The starting design is a nanobody that lays its CDR2 loop across exposed aromatic residues of the cold shock-like protein CspB, while CDR1, CDR3 and a framework tryptophan surround a lysine on a target loop.

Target: MSNKMTGLVKWFDAGKGFGFISPADGSKDVFVHFSAIQGNDYKTLDEGQNVEFSIEQGQKGPSAVNVVAL

Starting design: DVQLVESGGGLVQAGGSLRLSCAASGFTIRDYYVYWGRQAPGKGREWVSGIFPRVDSTAYASSVKGRFTISRDNAKNTLYLQMNNLKPEDTALYYCARDKDDDFGSEEDDYWGQGTQVTVSS

Predicted structure:
Amino acid sequence: MSNKMTGLVKWFDAGKGFGFISPADGSKDVFVHFSAIQGNDYKTLDEGQNVEFSIEQGQKGPSAVNVVAL
Amino acid sequence: DVQLVESGGGLVQAGGSLRLSCAASGFTIRDYYVYWGRQAPGKGREWVSGIFPRVDSTAYASSVKGRFTISRDNAKNTLYLQMNNLKPEDTALYYCARDKDDDFGSEEDDYWGQGTQVTVSS
């Protein structure tokens, strides 16, 4: 089971559909793609927004998954 | 047309170094997640390293961390992989790839180069 984490959206480019989250525990910033955003019809995030997420080691490296705006 | 063309592969003795290049055309390399993968004969594809769009953040597979360095030159629209302290198990066809815009979690629909062979002799 992946650990759930919280963090702040460092930045998100709505035009390109990606950005980075700064985890609350101070660990390395993590990439987020719009397709990982849950419960948001627009699939976007705002800079400084609190989020809950997990990190997945996927077929092409690490990324945030199950990203929920708090 | 999106194209990715790898070069710089070859035969090298264990402990040696190679630098791979991936010339990109049809898109601006800075704007996309681009990555290196490899496939040894008779094995599945293995992700090696990636560099994230817009920033210099990088990620590495545990098997290559500390030995390989990914970089990009935005002026030349080119991705690089510096491979040091090469081992026989690094022998593979190395390819570069660009993430497709619609689903980060799948490599199936990504754009791939044809690959460049790296062979490490013991």
């Amino acid at each position: 089971m992946s650990n759930k984490m919280t963090g702040l959206v460092k930045w998100f480019d709505a035009g390109k559909g990606f950005g980075f989250i700064s985890p609350a525990d101070g660990s390395k910033d993590v990439f987020v793609h719009f397709s990982a955003i849950q419960g948001n019809d627009y699939k976007t995030l705002d800079e400084g927004q609190n989020v809950e997420f997990s990190i997945e080691q996927g077929q092409k490296g690490p990324s945030a998954v199950n990203v929920v705006a708090l | 047309d999106v194209q990715l063309v790898e070069s710089g592969g070859g035969l090298v003795q264990a402990g040696g170094s190679l630098r791979l290049s991936c010339a990109a055309s049809g898109f601006t390399i800075r704007d996309y997640y681009v990555y290196w993968g490899r496939q040894a004969p008779g094995k599945g594809r293995e992700w090696v390293s990636g560099i994230f769009p817009r920033v210099d953040s990088t990620a590495y597979a545990s098997s290559v961390k500390g030995r390989f360095t990914i970089s990009r030159d935005n002026a030349k629209n080119t991705l690089y992989l510096q491979m040091n302290n090469l081992k026989p198990e690094d022998t593979a066809l190395y390819y570069c790839a660009r993430d497709k815009d619609d689903d980060f979690g799948s490599e199936e629909d990504d754009y791939w180069g044809q690959g460049t062979q790296v062979t490490v002799s013991s």

Numbering is sequential along each chain, not by an antibody scheme. All structures and binding outcomes here are computed predictions, not measurements.

Binder residues 52 to 55 cover the target's Trp11, Phe18, Phe20 and Phe31, and binder Asp99 and Asp110 form salt bridges with target Lys60. Below, mutated residues are always the binder's, and the partners they touch are the target's.

The first mutant changes aspartate 31 to glutamate in CDR1 and glutamate 107 to isoleucine in CDR3. Asp31 grazes Lys16 and Phe18, and Glu107 lies against Gln59. The model says the pair strengthens the interface, and this becomes the working design. Glu31 stays peripheral, while Ile107 touches both Gln59 and Lys60, perhaps sheltering the lysine's hydrocarbon stem.

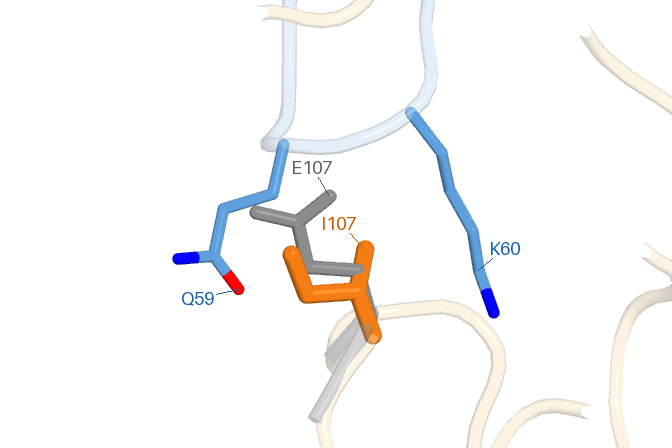
Glutamate 107 to isoleucine, with the old side chain gray, the new one orange, and target Gln59 and Lys60 blue. In every panel, a dashed line is a polar contact in that particular model; some don't hold up in repeat predictions, and the text doesn't count them.

The next mutant changes tyrosine 35 to threonine, aspartate 99 to serine and phenylalanine 104 to asparagine. All three original residues meet Lys60, and Phe104 also touches Phe31, His33 and Ser63. The predicted hold loosens sharply, and the mutant is dropped. No reliable pose emerges, plausibly because two rings and a salt bridge vanish together.

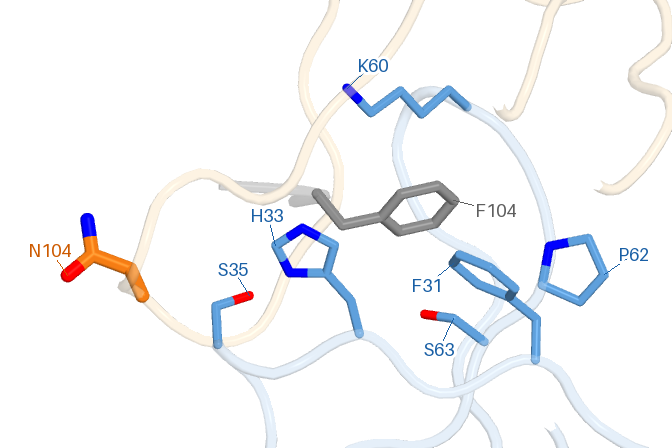
Phenylalanine 104 to asparagine, overlaid on the earlier pose beside target Phe31, His33 and Lys60.

Within CDR3, a mutant changes aspartate 99 to methionine, lysine 100 to arginine and phenylalanine 104 to tryptophan. Asp99 and Phe104 flank Lys60, while Lys100 has no lasting partner. The modelled complex is more stable, and all three are kept. Met99 trades the salt bridge for contact with Phe18 and Phe31, Trp104 adds a hydrogen bond to Ser63, and Arg100 stays free. Fuller cover of the aromatic surface probably helps.

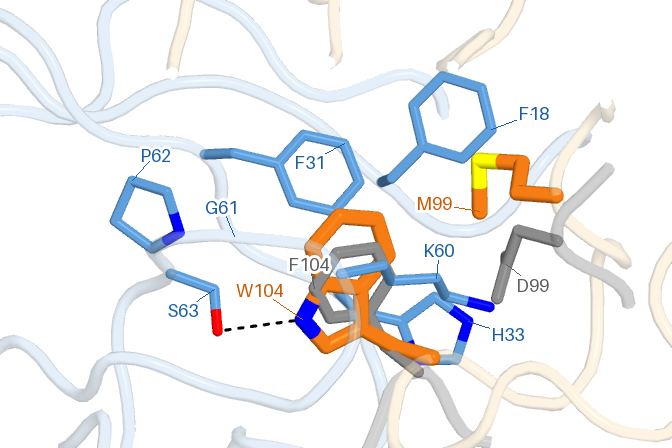
Phenylalanine 104 to tryptophan and aspartate 99 to methionine, with target Phe18, Phe31 and Ser63.

In CDR2, a mutant changes valine 55 to threonine, serine 57 to glycine and alanine 59 to tyrosine. Val55 rests on Phe20, Ser57 grazes Lys28, and Ala59 meets Pro62. Against the working design, predicted binding is inferior. Tyr59 reaches Lys28 and the Asp29 backbone, but binder Phe52 leaves Pro62, suggesting that the added bulk displaces it.

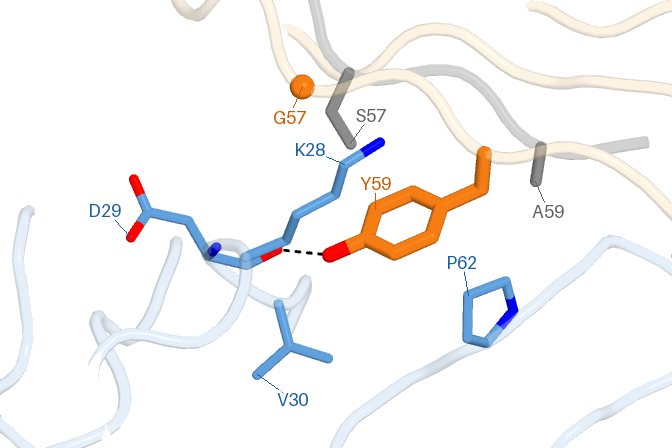
Alanine 59 to tyrosine and serine 57 to glycine, with target Lys28, Asp29 and Pro62.

Another mutant changes aspartate 101 to serine, glycine 105 to serine and serine 106 to aspartate. The backbones of residues 101 and 106 bond to His33 and Lys60 respectively, and Gly105 skims Gln59. The result is a computed gain in affinity, and the mutations are carried forward. Both bonds persist and binder Ser57 settles on Phe20. The contacts explain little, though moving a negative charge toward Lys60 may help.

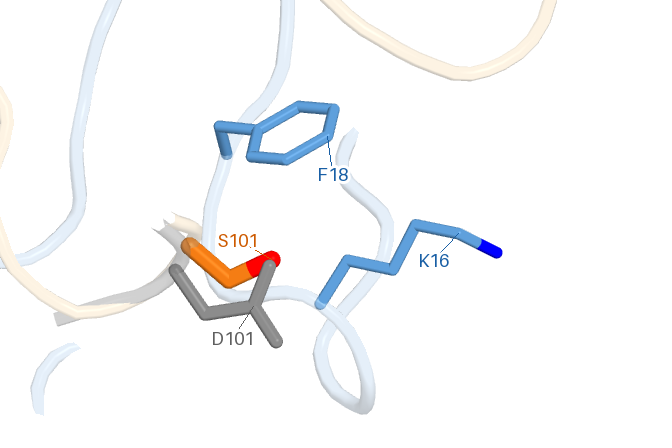
Aspartate 101 to serine, with target Lys16 and Phe18.

Next come phenylalanine 52 to glycine, serine 101 to aspartate and aspartate 110 to glutamate. Phe52 sits among Phe20, Phe31 and Pro62, Ser101 bonds to His33, and Asp110 pairs with Lys60. What follows is severe predicted impairment. The binder cannot be placed reliably, perhaps because glycine leaves a hollow at the aromatic centre.

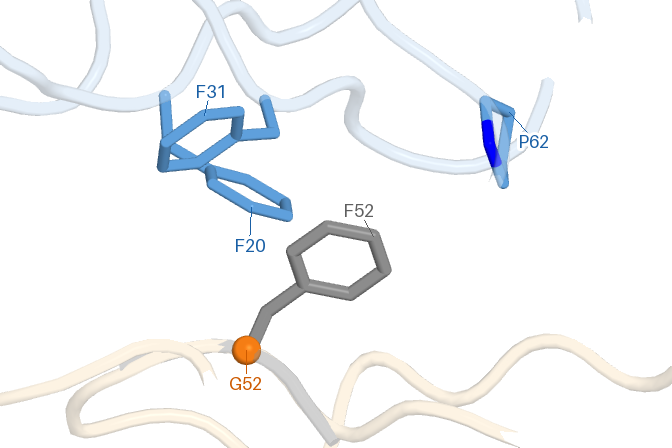
Phenylalanine 52 to glycine, with target Phe20, Phe31 and Pro62.

A CDR3 mutant changes serine 101 to aspartate, aspartate 106 to serine and aspartate 110 to asparagine. The first position bonds to His33 and the others to Lys60. The model says this greatly weakens the interface. The backbone bonds survive, but Asn110 offers a neutral hydrogen bond in place of the salt bridge, and binder Ile107 slips off Lys60. Removing two acids near that lysine is a likely cause.

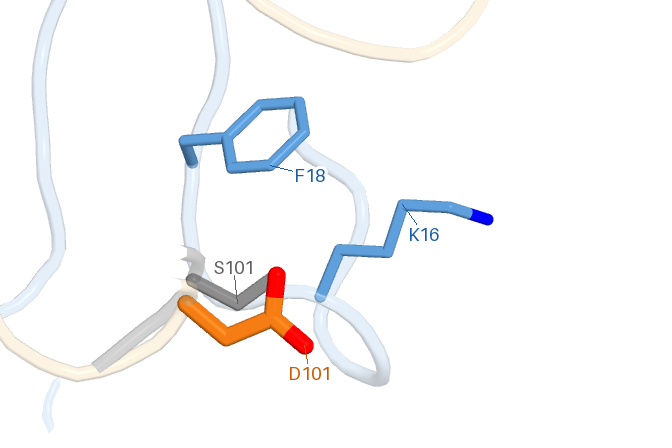
Serine 101 to aspartate, with target Lys16 and Phe18.

Phenylalanine 52 to arginine and valine 55 to leucine alter two residues resting on Phe20. The expected hold becomes far looser, with no dependable pose. A charged group probably suits this nonpolar patch poorly, although leucine may also crowd it.

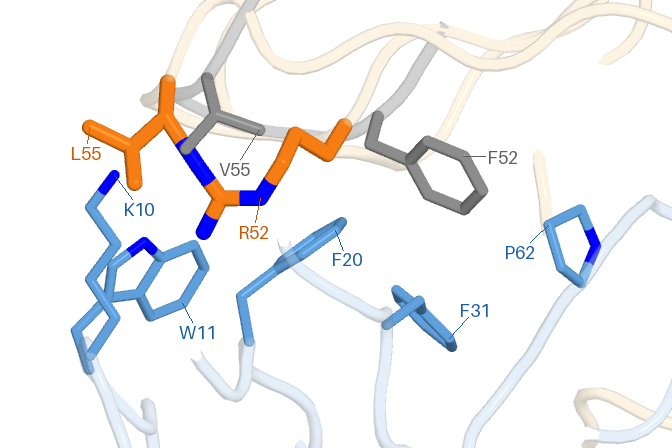
Phenylalanine 52 to arginine and valine 55 to leucine, with target Trp11, Phe20 and Phe31.

The following mutant changes phenylalanine 52 to leucine, arginine 54 to valine and serine 101 to aspartate. Phe52 and Ser101 sit as before, and Arg54 lies on Trp11 while pairing with Asp13. The complex is predicted to be less stable. Leu52 still touches Phe20 and Phe31, and Val54 keeps Trp11, so the lost salt bridge may account for part of the cost.

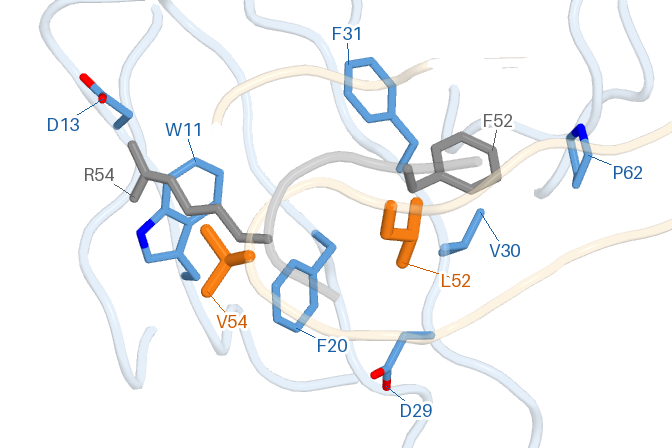
Phenylalanine 52 to leucine and arginine 54 to valine, with target Trp11, Asp13, Phe20 and Phe31.

Alanine 59 to leucine, serine 101 to tyrosine and serine 105 to alanine alter positions beside Pro62, His33 and Gln59 respectively. Set against the working design, modelled binding is far inferior. Tyr101 gains Lys16 and Phe18, but binder Phe52 leaves Pro62, as it does with tyrosine at 59. Crowding there is again a possible reason.

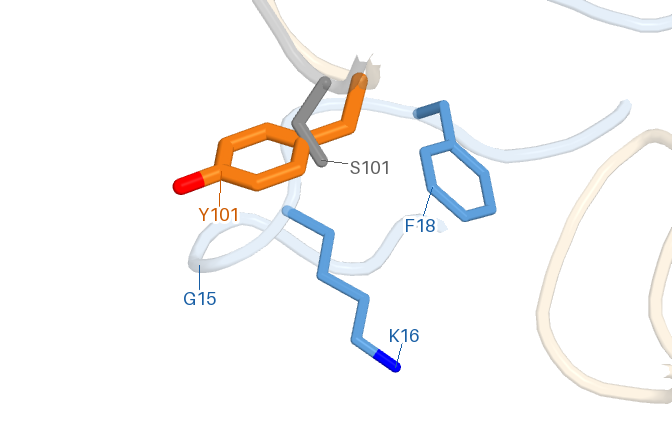
Serine 101 to tyrosine, with target Gly15, Lys16 and Phe18.

Methionine 99 to aspartate and tryptophan 104 to phenylalanine restore two starting residues. Met99 covers Phe18 and Phe31, and Trp104 bonds to Ser63. This mutant shows a computed loss in affinity. The salt bridge from 99 to Lys60 returns, apparently worth less than the contacts surrendered. Since Arg100 remains, the comparison supports Met99 and Trp104 as a pair without separating them.

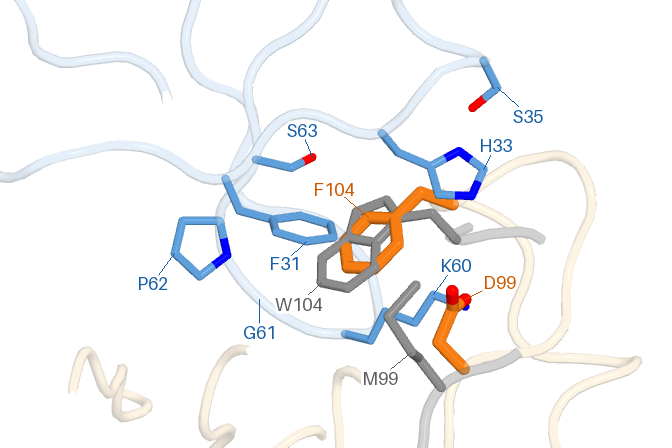
Tryptophan 104 to phenylalanine and methionine 99 to aspartate, with target Phe31, Lys60 and Ser63.

Another mutant changes glutamate 31 to tyrosine, tyrosine 32 to arginine and serine 105 to isoleucine. Glu31 lies near the like-charged Asp13, Tyr32 covers Lys16 and Phe18, and Ser105 skims Gln59 and Lys60. Heavy impairment of binding is predicted. Tyr31 and Arg32 both meet Lys16, but position 32 loses Phe18 and binder Trp104 loses its backbone bond to Lys60, which may outweigh any relief of repulsion.

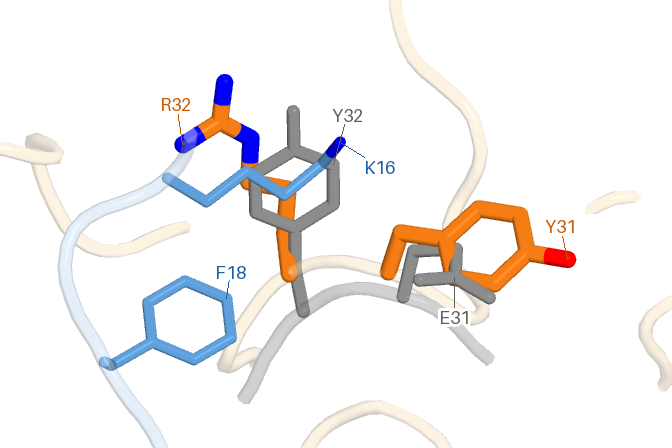
Tyrosine 32 to arginine and glutamate 31 to tyrosine, with target Lys16 and Phe18.

Threonine 58 to tyrosine, aspartate 102 to asparagine and tryptophan 104 to histidine come together. The Thr58 backbone bonds to Lys28, Asp102 brushes His33 and Phe34, and Trp104 lies among Phe31, His33, Lys60 and Ser63. The model reports a much weaker interface and no trustworthy pose. Like asparagine, histidine may be too small and polar for position 104.

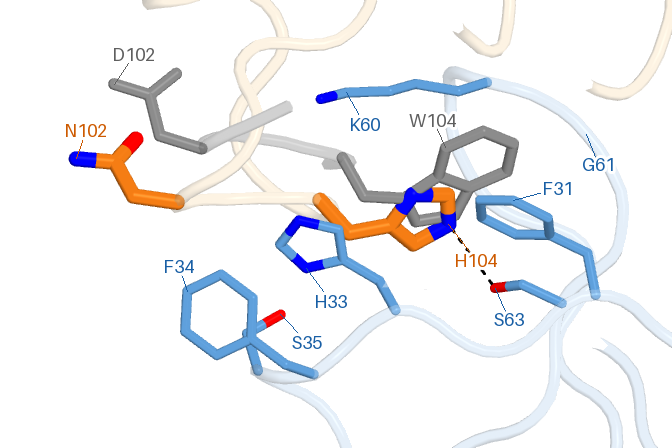
Tryptophan 104 to histidine and aspartate 102 to asparagine, with target Phe31, His33, Phe34 and Lys60.

Phenylalanine 52 to isoleucine, valine 55 to glutamate and aspartate 110 to proline alter two neighbours of Phe20 and the charge partner of Lys60. The predicted hold loosens drastically. The pose is uncertain, but an acid beside Phe20 and a missing salt bridge could both contribute.

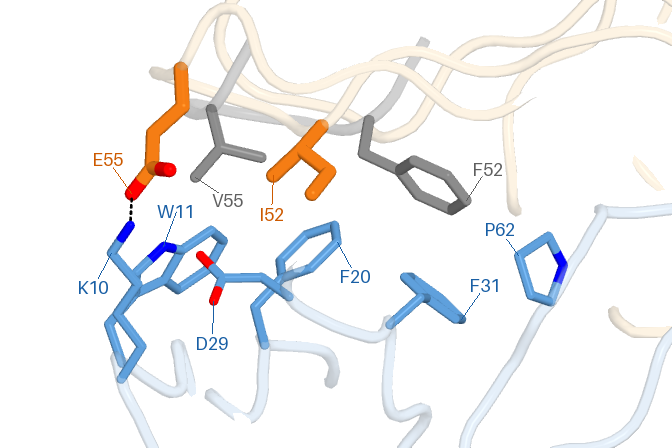
Phenylalanine 52 to isoleucine and valine 55 to glutamate, with target Trp11, Phe20 and Phe31.

Arginine 54 to tyrosine and aspartate 102 to tryptophan replace the partner of Trp11 and Asp13 and a loose neighbour of His33. The modelled complex is far less stable. Trp102 gains Phe18, Phe31 and His33, but Tyr54 touches only Lys16, and binder Tyr32 loses Lys16 and Phe18. The new packing seems not to repay these losses.

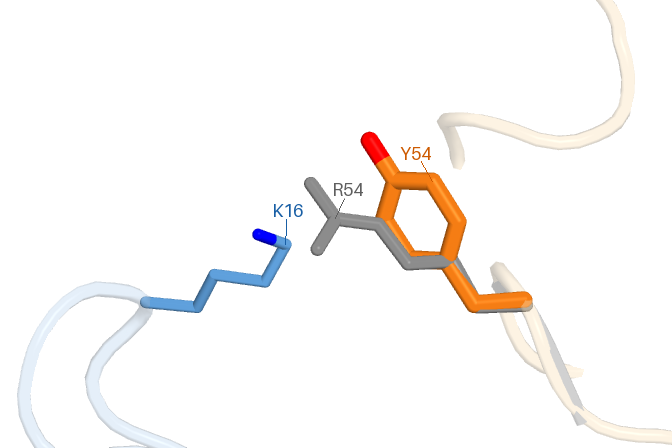
Arginine 54 to tyrosine near target Lys16, with the old binder overlaid on the new pose.

Valine 55 to threonine is paired with aspartate 103 to arginine. Val55 rests on Phe20, and the Asp103 backbone bonds to Lys60. Against the working design, predicted binding is superior, and both are kept. Thr55 stays on Phe20, while Arg103 loses the bond and only brushes His33 and Lys60. The contacts do not explain the gain, and Thr55 also appears in an earlier, poorer mutant.

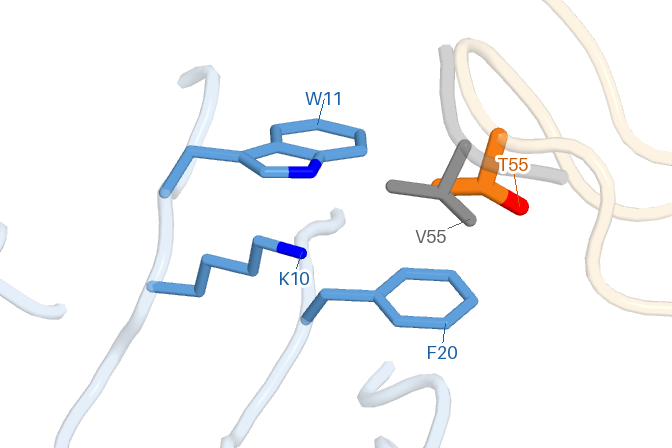
Valine 55 to threonine, with target Lys10, Trp11 and Phe20.

This design is the best overall, with a confidently modelled interface and far better predicted binding than the start. It carries Glu31, Thr55, Met99, Arg100, Ser101, Arg103, Trp104, Ser105, Asp106 and Ile107.

Final design: DVQLVESGGGLVQAGGSLRLSCAASGFTIREYYVYWGRQAPGKGREWVSGIFPRTDSTAYASSVKGRFTISRDNAKNTLYLQMNNLKPEDTALYYCARMRSDRWSDIEDDYWGQGTQVTVSS

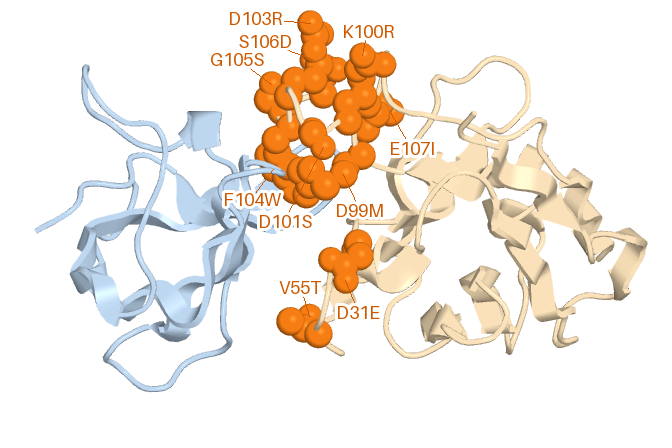
The final complex, with the target pale blue, the binder pale orange and the mutated side chains as orange spheres.

Because mutations always come in groups, preferences at single positions remain inferences. The predictions favor covering the target's aromatic face with large, mostly nonpolar side chains: binder Phe52, Met99 and Trp104, with Tyr32 alongside. They also favor matched charges, with binder Arg54 against target Asp13 and binder Asp110 against target Lys60, supported by Asp106 and Ile107. Small residues fare best at binder positions 59 and 101. The predictions disfavor removing the ring at 52, placing a smaller polar residue at 104, or giving up the salt bridges at 54 and 110, even when new contacts appear elsewhere.